Target, an EthD domain-containing protein from Alphaproteobacteria (possibly a single domain of it): MSASYIVRYHGTAPDPTAFVDHYRNSHAPILQRFPGIGSLVLHKGADFTDPFPVNPGGNLLIAEMTFDDLPSLNAALASSARADARDDFREFPAFDGEVTHQAFVSERLF

Starting nanobody (VHH): EVQLVESGGGVVQPGGSLRLSCVASRISISLLRPAWYRQTPGNQRDWLATITARGRTQYADSVKGRFTVSRDNAKNTVYLQMNSLRPEDTALYYCRDQIYNYWGQGTLVTVSS

Computed backbone of the complex, before any changes:
Amino acid sequence: MSASYIVRYHGTAPDPTAFVDHYRNSHAPILQRFPGIGSLVLHKGADFTDPFPVNPGGNLLIAEMTFDDLPSLNAALASSARADARDDFREFPAFDGEVTHQAFVSERLF
Amino acid sequence: EVQLVESGGGVVQPGGSLRLSCVASRISISLLRPAWYRQTPGNQRDWLATITARGRTQYADSVKGRFTVSRDNAKNTVYLQMNSLRPEDTALYYCRDQIYNYWGQGTLVTVSS
């Protein structure tokens, strides 16, 4: 089983393009230095059409980082690159909402 | 525990000016991304302004050109300078940190003749 570290940006940004650009250009290069990181996928909120009633999500952005296992994920969170990522959070453009962090143990089913 | 405490609210006439302060305790504001919000009765809180650690600012269209957010790290304080105040600026004003989600208790601004 692999492990994932998921950061959810639930809310809105006054300038969504500038927010994502900061993530891509400043934050992501820092995350790439996380020891043991396998990938980073940035999920941008998108409009969709579902013929059935659903409760739409409110996330501007979801960042998904993958690791070989939970010990590798925890080692990355303890790294100096993680500290640099926390420091960069002070330079993001305005965001009106909540940011949550969660670790997952991941299983591919197909 | 971390606290954000707003002050400087009061009663002012239309066209007047007021400066709000937000003092942080038990954390340095250099670690934060402070923002100002306001709330009128029966409505949700509206974002007004944000300032980054490097001093970059953003403003809501409703206050751009009239309000200025600034910071003084030595005093552990964030300011909102409000100029050309209008009756619709009457609200409870909140300081917030957009990284760790700390909120102040609010300071009341009343703009009336």

Numbering is sequential along each chain and follows no antibody scheme. The site runs from a helix of the target (R86, F89, R90, E91) through a loop (F92 to F95) into a strand (D96 to E98), with loop residues P14 and D15 alongside. Initially, the binder's CDR1 and CDR2 cover the end of the helix and the following loop, while CDR3 reaches from helix to strand. Framework Y37 meets target D96, and framework W47 rests on target P14 and A94.

All structures and binding outcomes here are computed, and none is measured. Each round makes a substitution in the parent, the best design up to that point.

Round 1 makes T52→N in CDR2, and the variant ranks far lower than the starting design. The threonine hydrogen-bonds to target E91 and lies against it. With asparagine, the model cannot place the binder reliably, so there are no new contacts to compare. The longer, unbranched amide may fit poorly where the compact threonine sits.

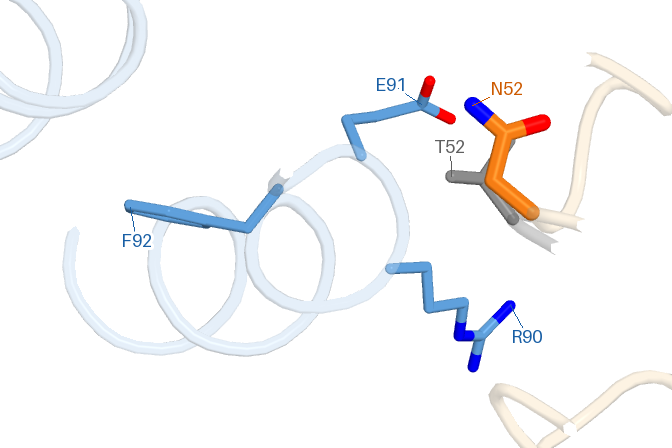
Binder T52→N, with the old side chain in gray, the new one in orange and target R90, E91 and F92 in blue. Only one of the repeated predictions is pictured each time, with dashes for its possible hydrogen bonds; the text counts only contacts that most of the models share.

With I99→Q in CDR3, in round 2, predicted affinity increases. Isoleucine only packs against target F89 and R90. Glutamine keeps the R90 contact and adds hydrogen bonding with target R86, involving the backbone of each residue. Binder R33 and W47 also extend their contacts, although binder R96 loses its salt bridge to target D96 and binder A53 its hydrogen bond to target E91. The new polar attachment to the helix plausibly helps outweigh these losses. Q99 is carried forward.

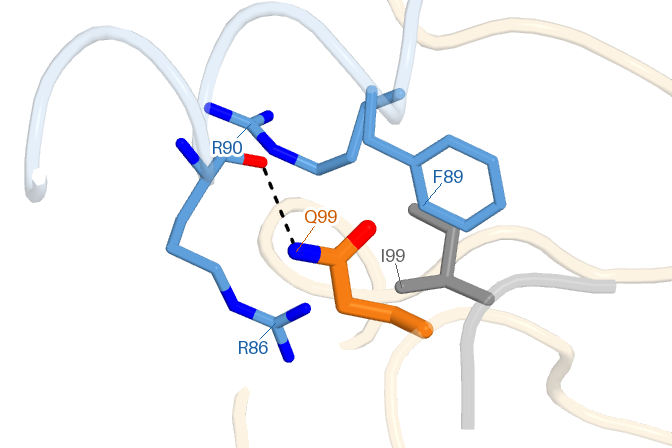
Binder I99→Q beside target R86, F89 and R90.

Round 3 tests Q98→V in CDR3, which is strongly disfavored by the calculation. A hydrogen bond to the backbone of target F95 gives way to packing on target F89. Binder R33 also shifts toward target R90, losing its bond to the F89 backbone and its packing on target F92. The lost glutamine bond, the disturbed arginine or both could be responsible, and the parent stands.

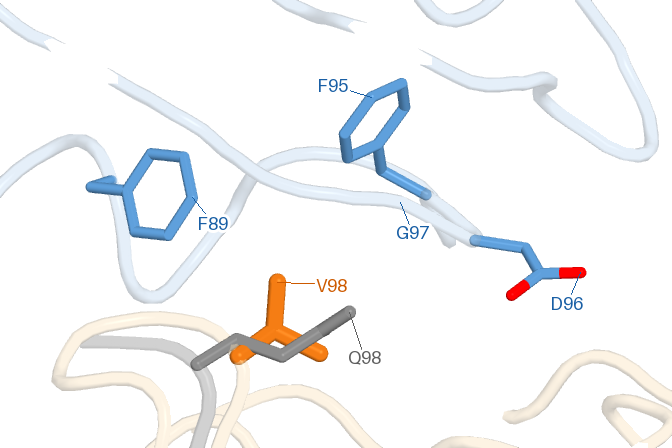
Binder Q98→V with target F89, F95, D96 and G97.

In round 4, R33→Y in CDR1 is superior by the score. Arginine hydrogen-bonds to the backbone of target F89, F92 and P93 and leans on both phenylalanines. Tyrosine preserves the bonds to F92 and P93 while lying against target F89 and R90. Elsewhere, binder R56 gains a salt bridge to target E91 and a hydrogen bond to its backbone. The ring probably suits this spot because it offers a broad surface and a polar tip without placing a positive charge near R90. Y33 joins Q99 in the parent.

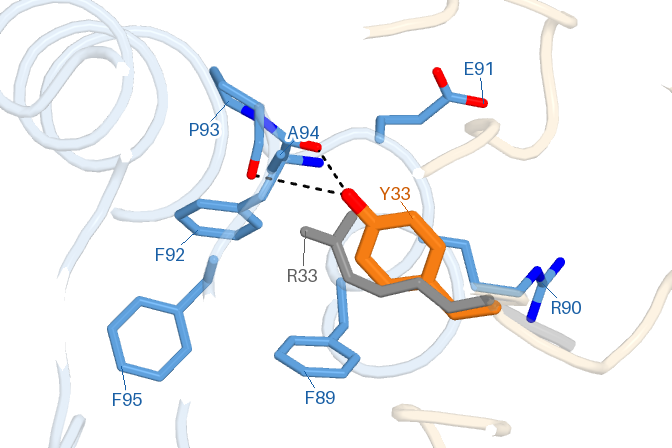
Binder R33→Y against the target segment from F89 to F95.

Round 5 introduces Q58→E in CDR2, and predicted affinity decreases sharply. In the parent, this glutamine lies over target P93 and A94 and hydrogen-bonds to the A94 backbone. The variant yields no dependable binding geometry. Glutamate has nearly the same shape but cannot donate a hydrogen bond to a backbone carbonyl, and its charge may be unwelcome on this nonpolar patch.

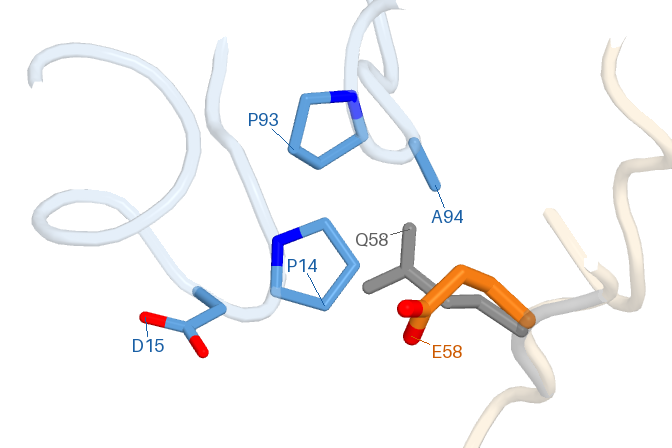
Binder Q58→E laid onto the parent's pose, near target P14, D15, P93 and A94.

Round 6 applies Q98→V to the current parent, and the variant ranks higher. Here the glutamine only grazes target F89 and F95, whereas valine packs against F89. Binder Q99 moves its packing from target R90 to R86 and F89 and loses the bond made by its own backbone, and binder R96 loses a salt bridge to target E98.

The parents in rounds 3 and 6 differ only at position 33, so the effect of valine depends on that residue. With Y33 present, there is apparently no useful glutamine bond to sacrifice and no arginine to displace. V98 is retained.

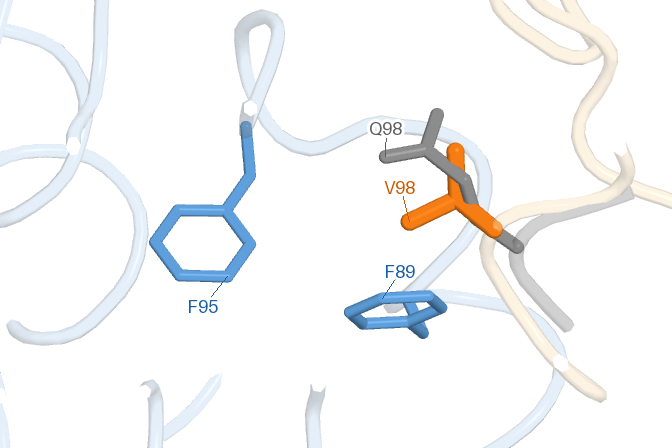
Binder Q98→V next to target F89 and F95.

L31→E in CDR1, in round 7, leaves the ranking essentially unchanged. Both side chains only brush target R90, and glutamate forms no salt bridge with it despite the complementary charge. Binder R56 loses its salt bridge to target E91 at no evident cost. The parent keeps L31.

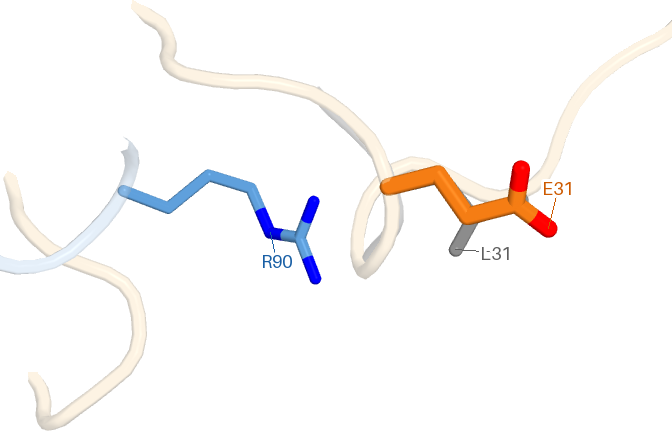
Binder L31→E near target R90.

In round 8, R96→K in CDR3 is about equal to the parent by the score. Lysine reproduces the arginine's hydrogen bond to the backbone of target G97, while binder A53 loses its packing on target R90. Either long, positively charged donor seems adequate, and R96 stays.

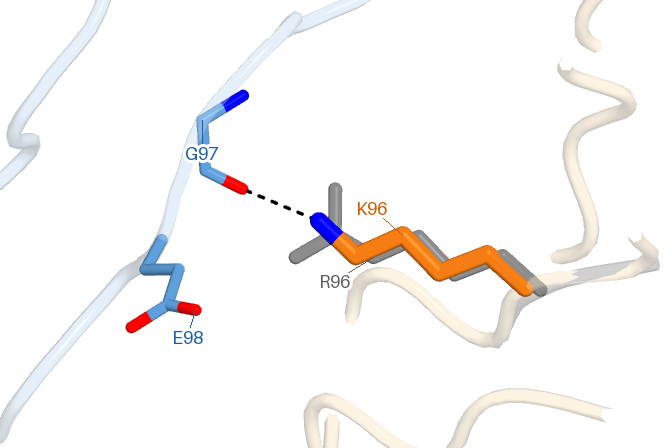
Binder R96→K with target G97 and E98.

Round 9 returns to Q58→E, now alongside V98, and the variant is much less likely to bind, by the model. The parent's glutamine still covers target P93 and A94 and bonds to the A94 backbone, and glutamate again leaves the complex uncertain. The change in CDR3 evidently does not relieve what appears to be a local mismatch in CDR2.

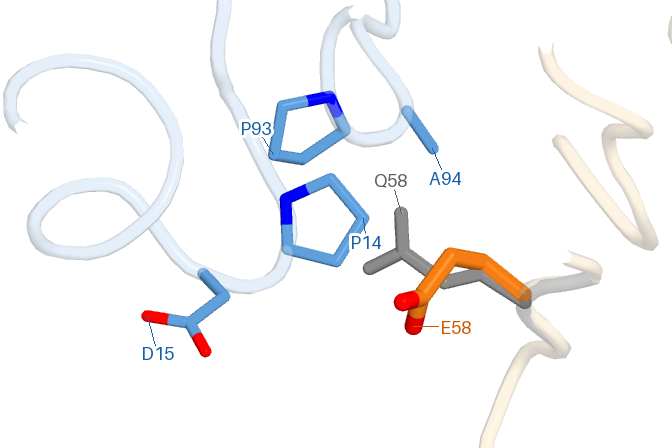
Binder Q58→E superimposed on the parent's pose, with target P14, D15, P93 and A94.

Round 10 makes L31→Y, and predicted affinity holds about steady. The aromatic ring, like leucine, has only marginal contact with target R90. Together with round 7, this suggests that position 31 is peripheral and tolerates quite different chemistry. The substitution is not adopted.

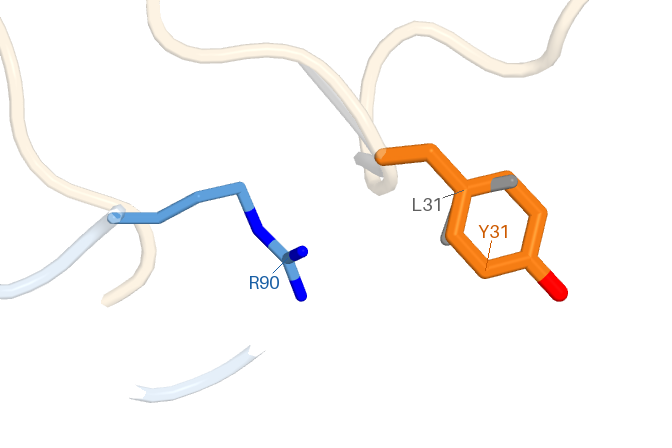
Binder L31→Y beside target R90.

N101→S in CDR3, in round 11, is neither favored nor disfavored by the calculation. Asparagine scarcely reaches target E98, whereas serine hydrogen-bonds to it, and binder R96 gains a salt bridge to the same glutamate. These polar contacts may do little more than replace interactions with water. The parent remains as it is.

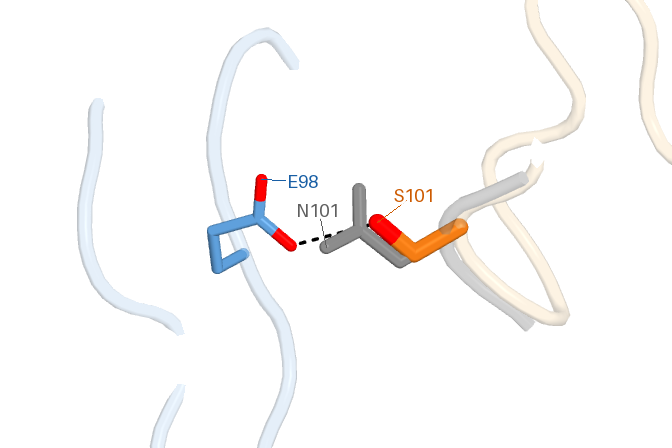
Binder N101→S and target E98.

In round 12, L32→Y in CDR1 ranks far lower. Leucine makes only glancing contact with target R90, yet the tyrosine variant has no well-defined placement on the target. Direct contacts do not explain the result. The leucine may instead support the shape of CDR1, including the neighboring Y33.

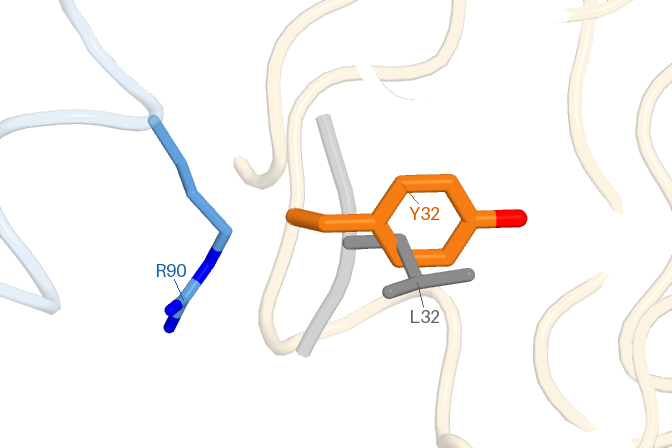
Binder L32→Y laid onto the parent's pose, near target R90.

Round 13 tests Q99→D, which proves markedly inferior by the score. Glutamine hydrogen-bonds to the backbone of target R86 and packs against R86 and F89. Aspartate keeps the F89 contact and forms a salt bridge with R86, but loses the backbone bond and the packing on that residue. Binder Y33 gains a bond to the backbone of target P93. The reach and donor amide of glutamine seem to matter more than charge pairing.

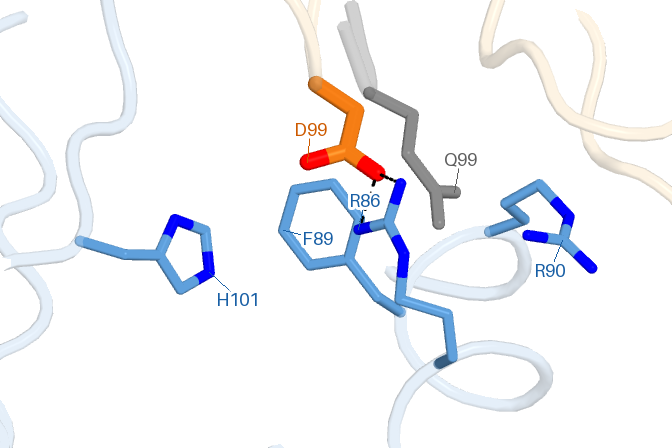
Binder Q99→D among target R86, F89, R90 and H101.

With R96→S, in round 14, predicted affinity decreases steeply. The hydrogen bond to the backbone of target G97 disappears, and serine finds no lasting contact with the target. Added packing of binder Y33 on target F92 does not compensate. Since lysine is tolerated, the likely requirement is a side chain long enough to reach the strand, perhaps helped by a positive charge near target D96 and E98.

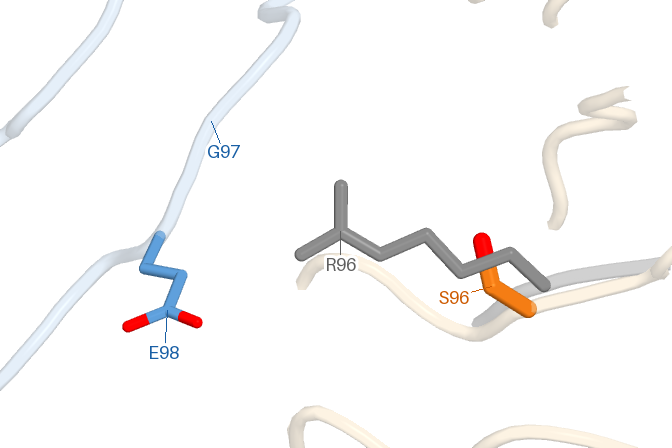
Binder R96→S with target G97 and E98.

Round 15 makes Y33→Q, and the calculation heavily disfavors it. Glutamine still hydrogen-bonds to the backbone of target F92, but the ring's packing on target F89 and R90 is gone. Binder Q99 also loses its bond to the backbone of target R86. Both arginine and tyrosine combine packing with hydrogen bonding here, which suggests that a polar tip alone is insufficient.

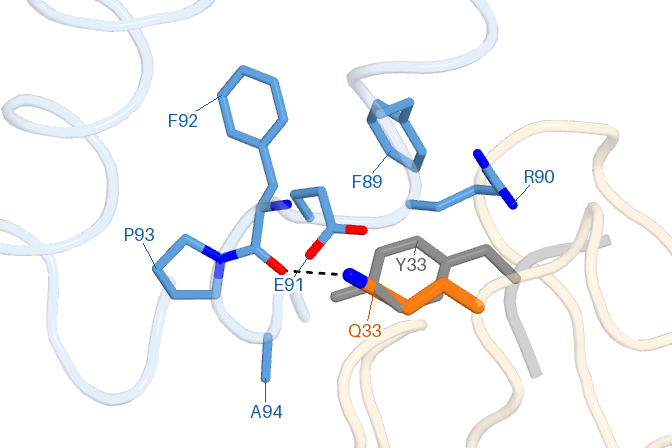
Binder Y33→Q against the target segment from F89 to A94.

A53→P in CDR2, in round 16, gives a design far less likely to bind, by the model. Alanine sits against target R90, and their backbones are hydrogen-bonded. No trustworthy complex emerges with proline. It lacks a backbone NH and restricts the loop's conformation, either of which could break this main-chain pairing.

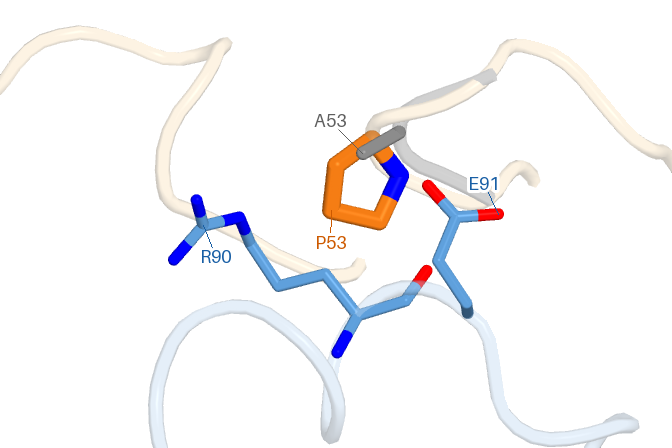
Binder A53→P superimposed on the parent's pose, with target R90 and E91.

In round 17, L32→R ranks far below the parent. The leucine hardly meets target R90, but with arginine the model again fails to settle on a binding mode. Repulsion from R90 is possible, although it would not account for the similar result with neutral tyrosine. A structural role for L32 fits both substitutions better.

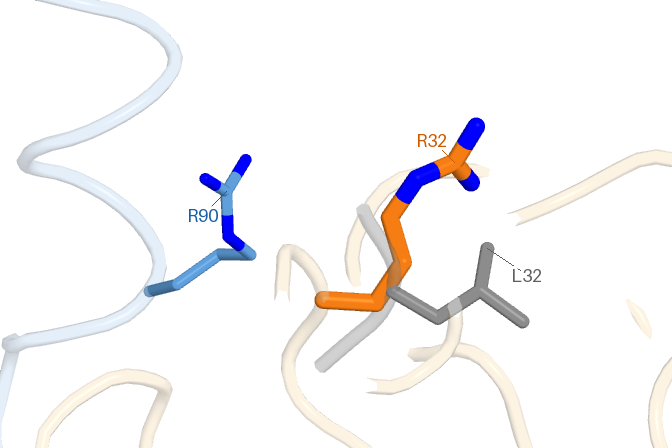
Binder L32→R laid onto the parent's pose, near target R90.

The best design overall is the one from round 6, carrying R33→Y, Q98→V and I99→Q. It ranks far higher than the starting nanobody, and its interface is predicted with confidence.

Final sequence: EVQLVESGGGVVQPGGSLRLSCVASRISISLLYPAWYRQTPGNQRDWLATITARGRTQYADSVKGRFTVSRDNAKNTVYLQMNSLRPEDTALYYCRDVQYNYWGQGTLVTVSS

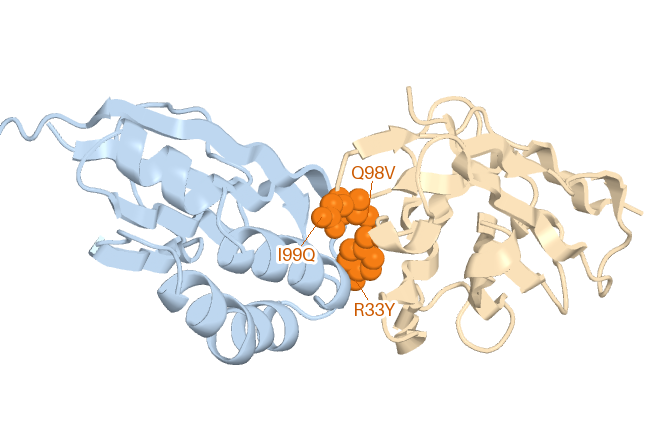
The whole final complex, with the target in pale blue, the binder in pale orange and the side chains that differ from the start as orange spheres.

For this target, the predictions favor a binder that packs around F89 and R90 while hydrogen-bonding to the exposed backbone from R86 to G97. On the binder, this means an aromatic ring with a polar tip at position 33, a small hydrophobic residue at 98 provided Y33 is present, and a long neutral amide at 99. Position 58 is best served by glutamine, which can donate to the backbone of target A94, and position 96 by arginine or lysine, which can reach target G97. Compact T52 and A53 suit the approach of CDR2 to target R90 and E91. Framework Y37 and W47 cover target D96, A94 and P14, although no round tests them.

The predictions disfavor acidic residues at binder positions 58 and 99, serine at 96, glutamine at 33, asparagine at 52, proline at 53 and bulky replacements for L32. Positions 31 and 101 tolerate the substitutions tried. An added salt bridge does not by itself raise predicted affinity here, and a substitution disfavored in one parent can merit another test once a neighboring residue has changed.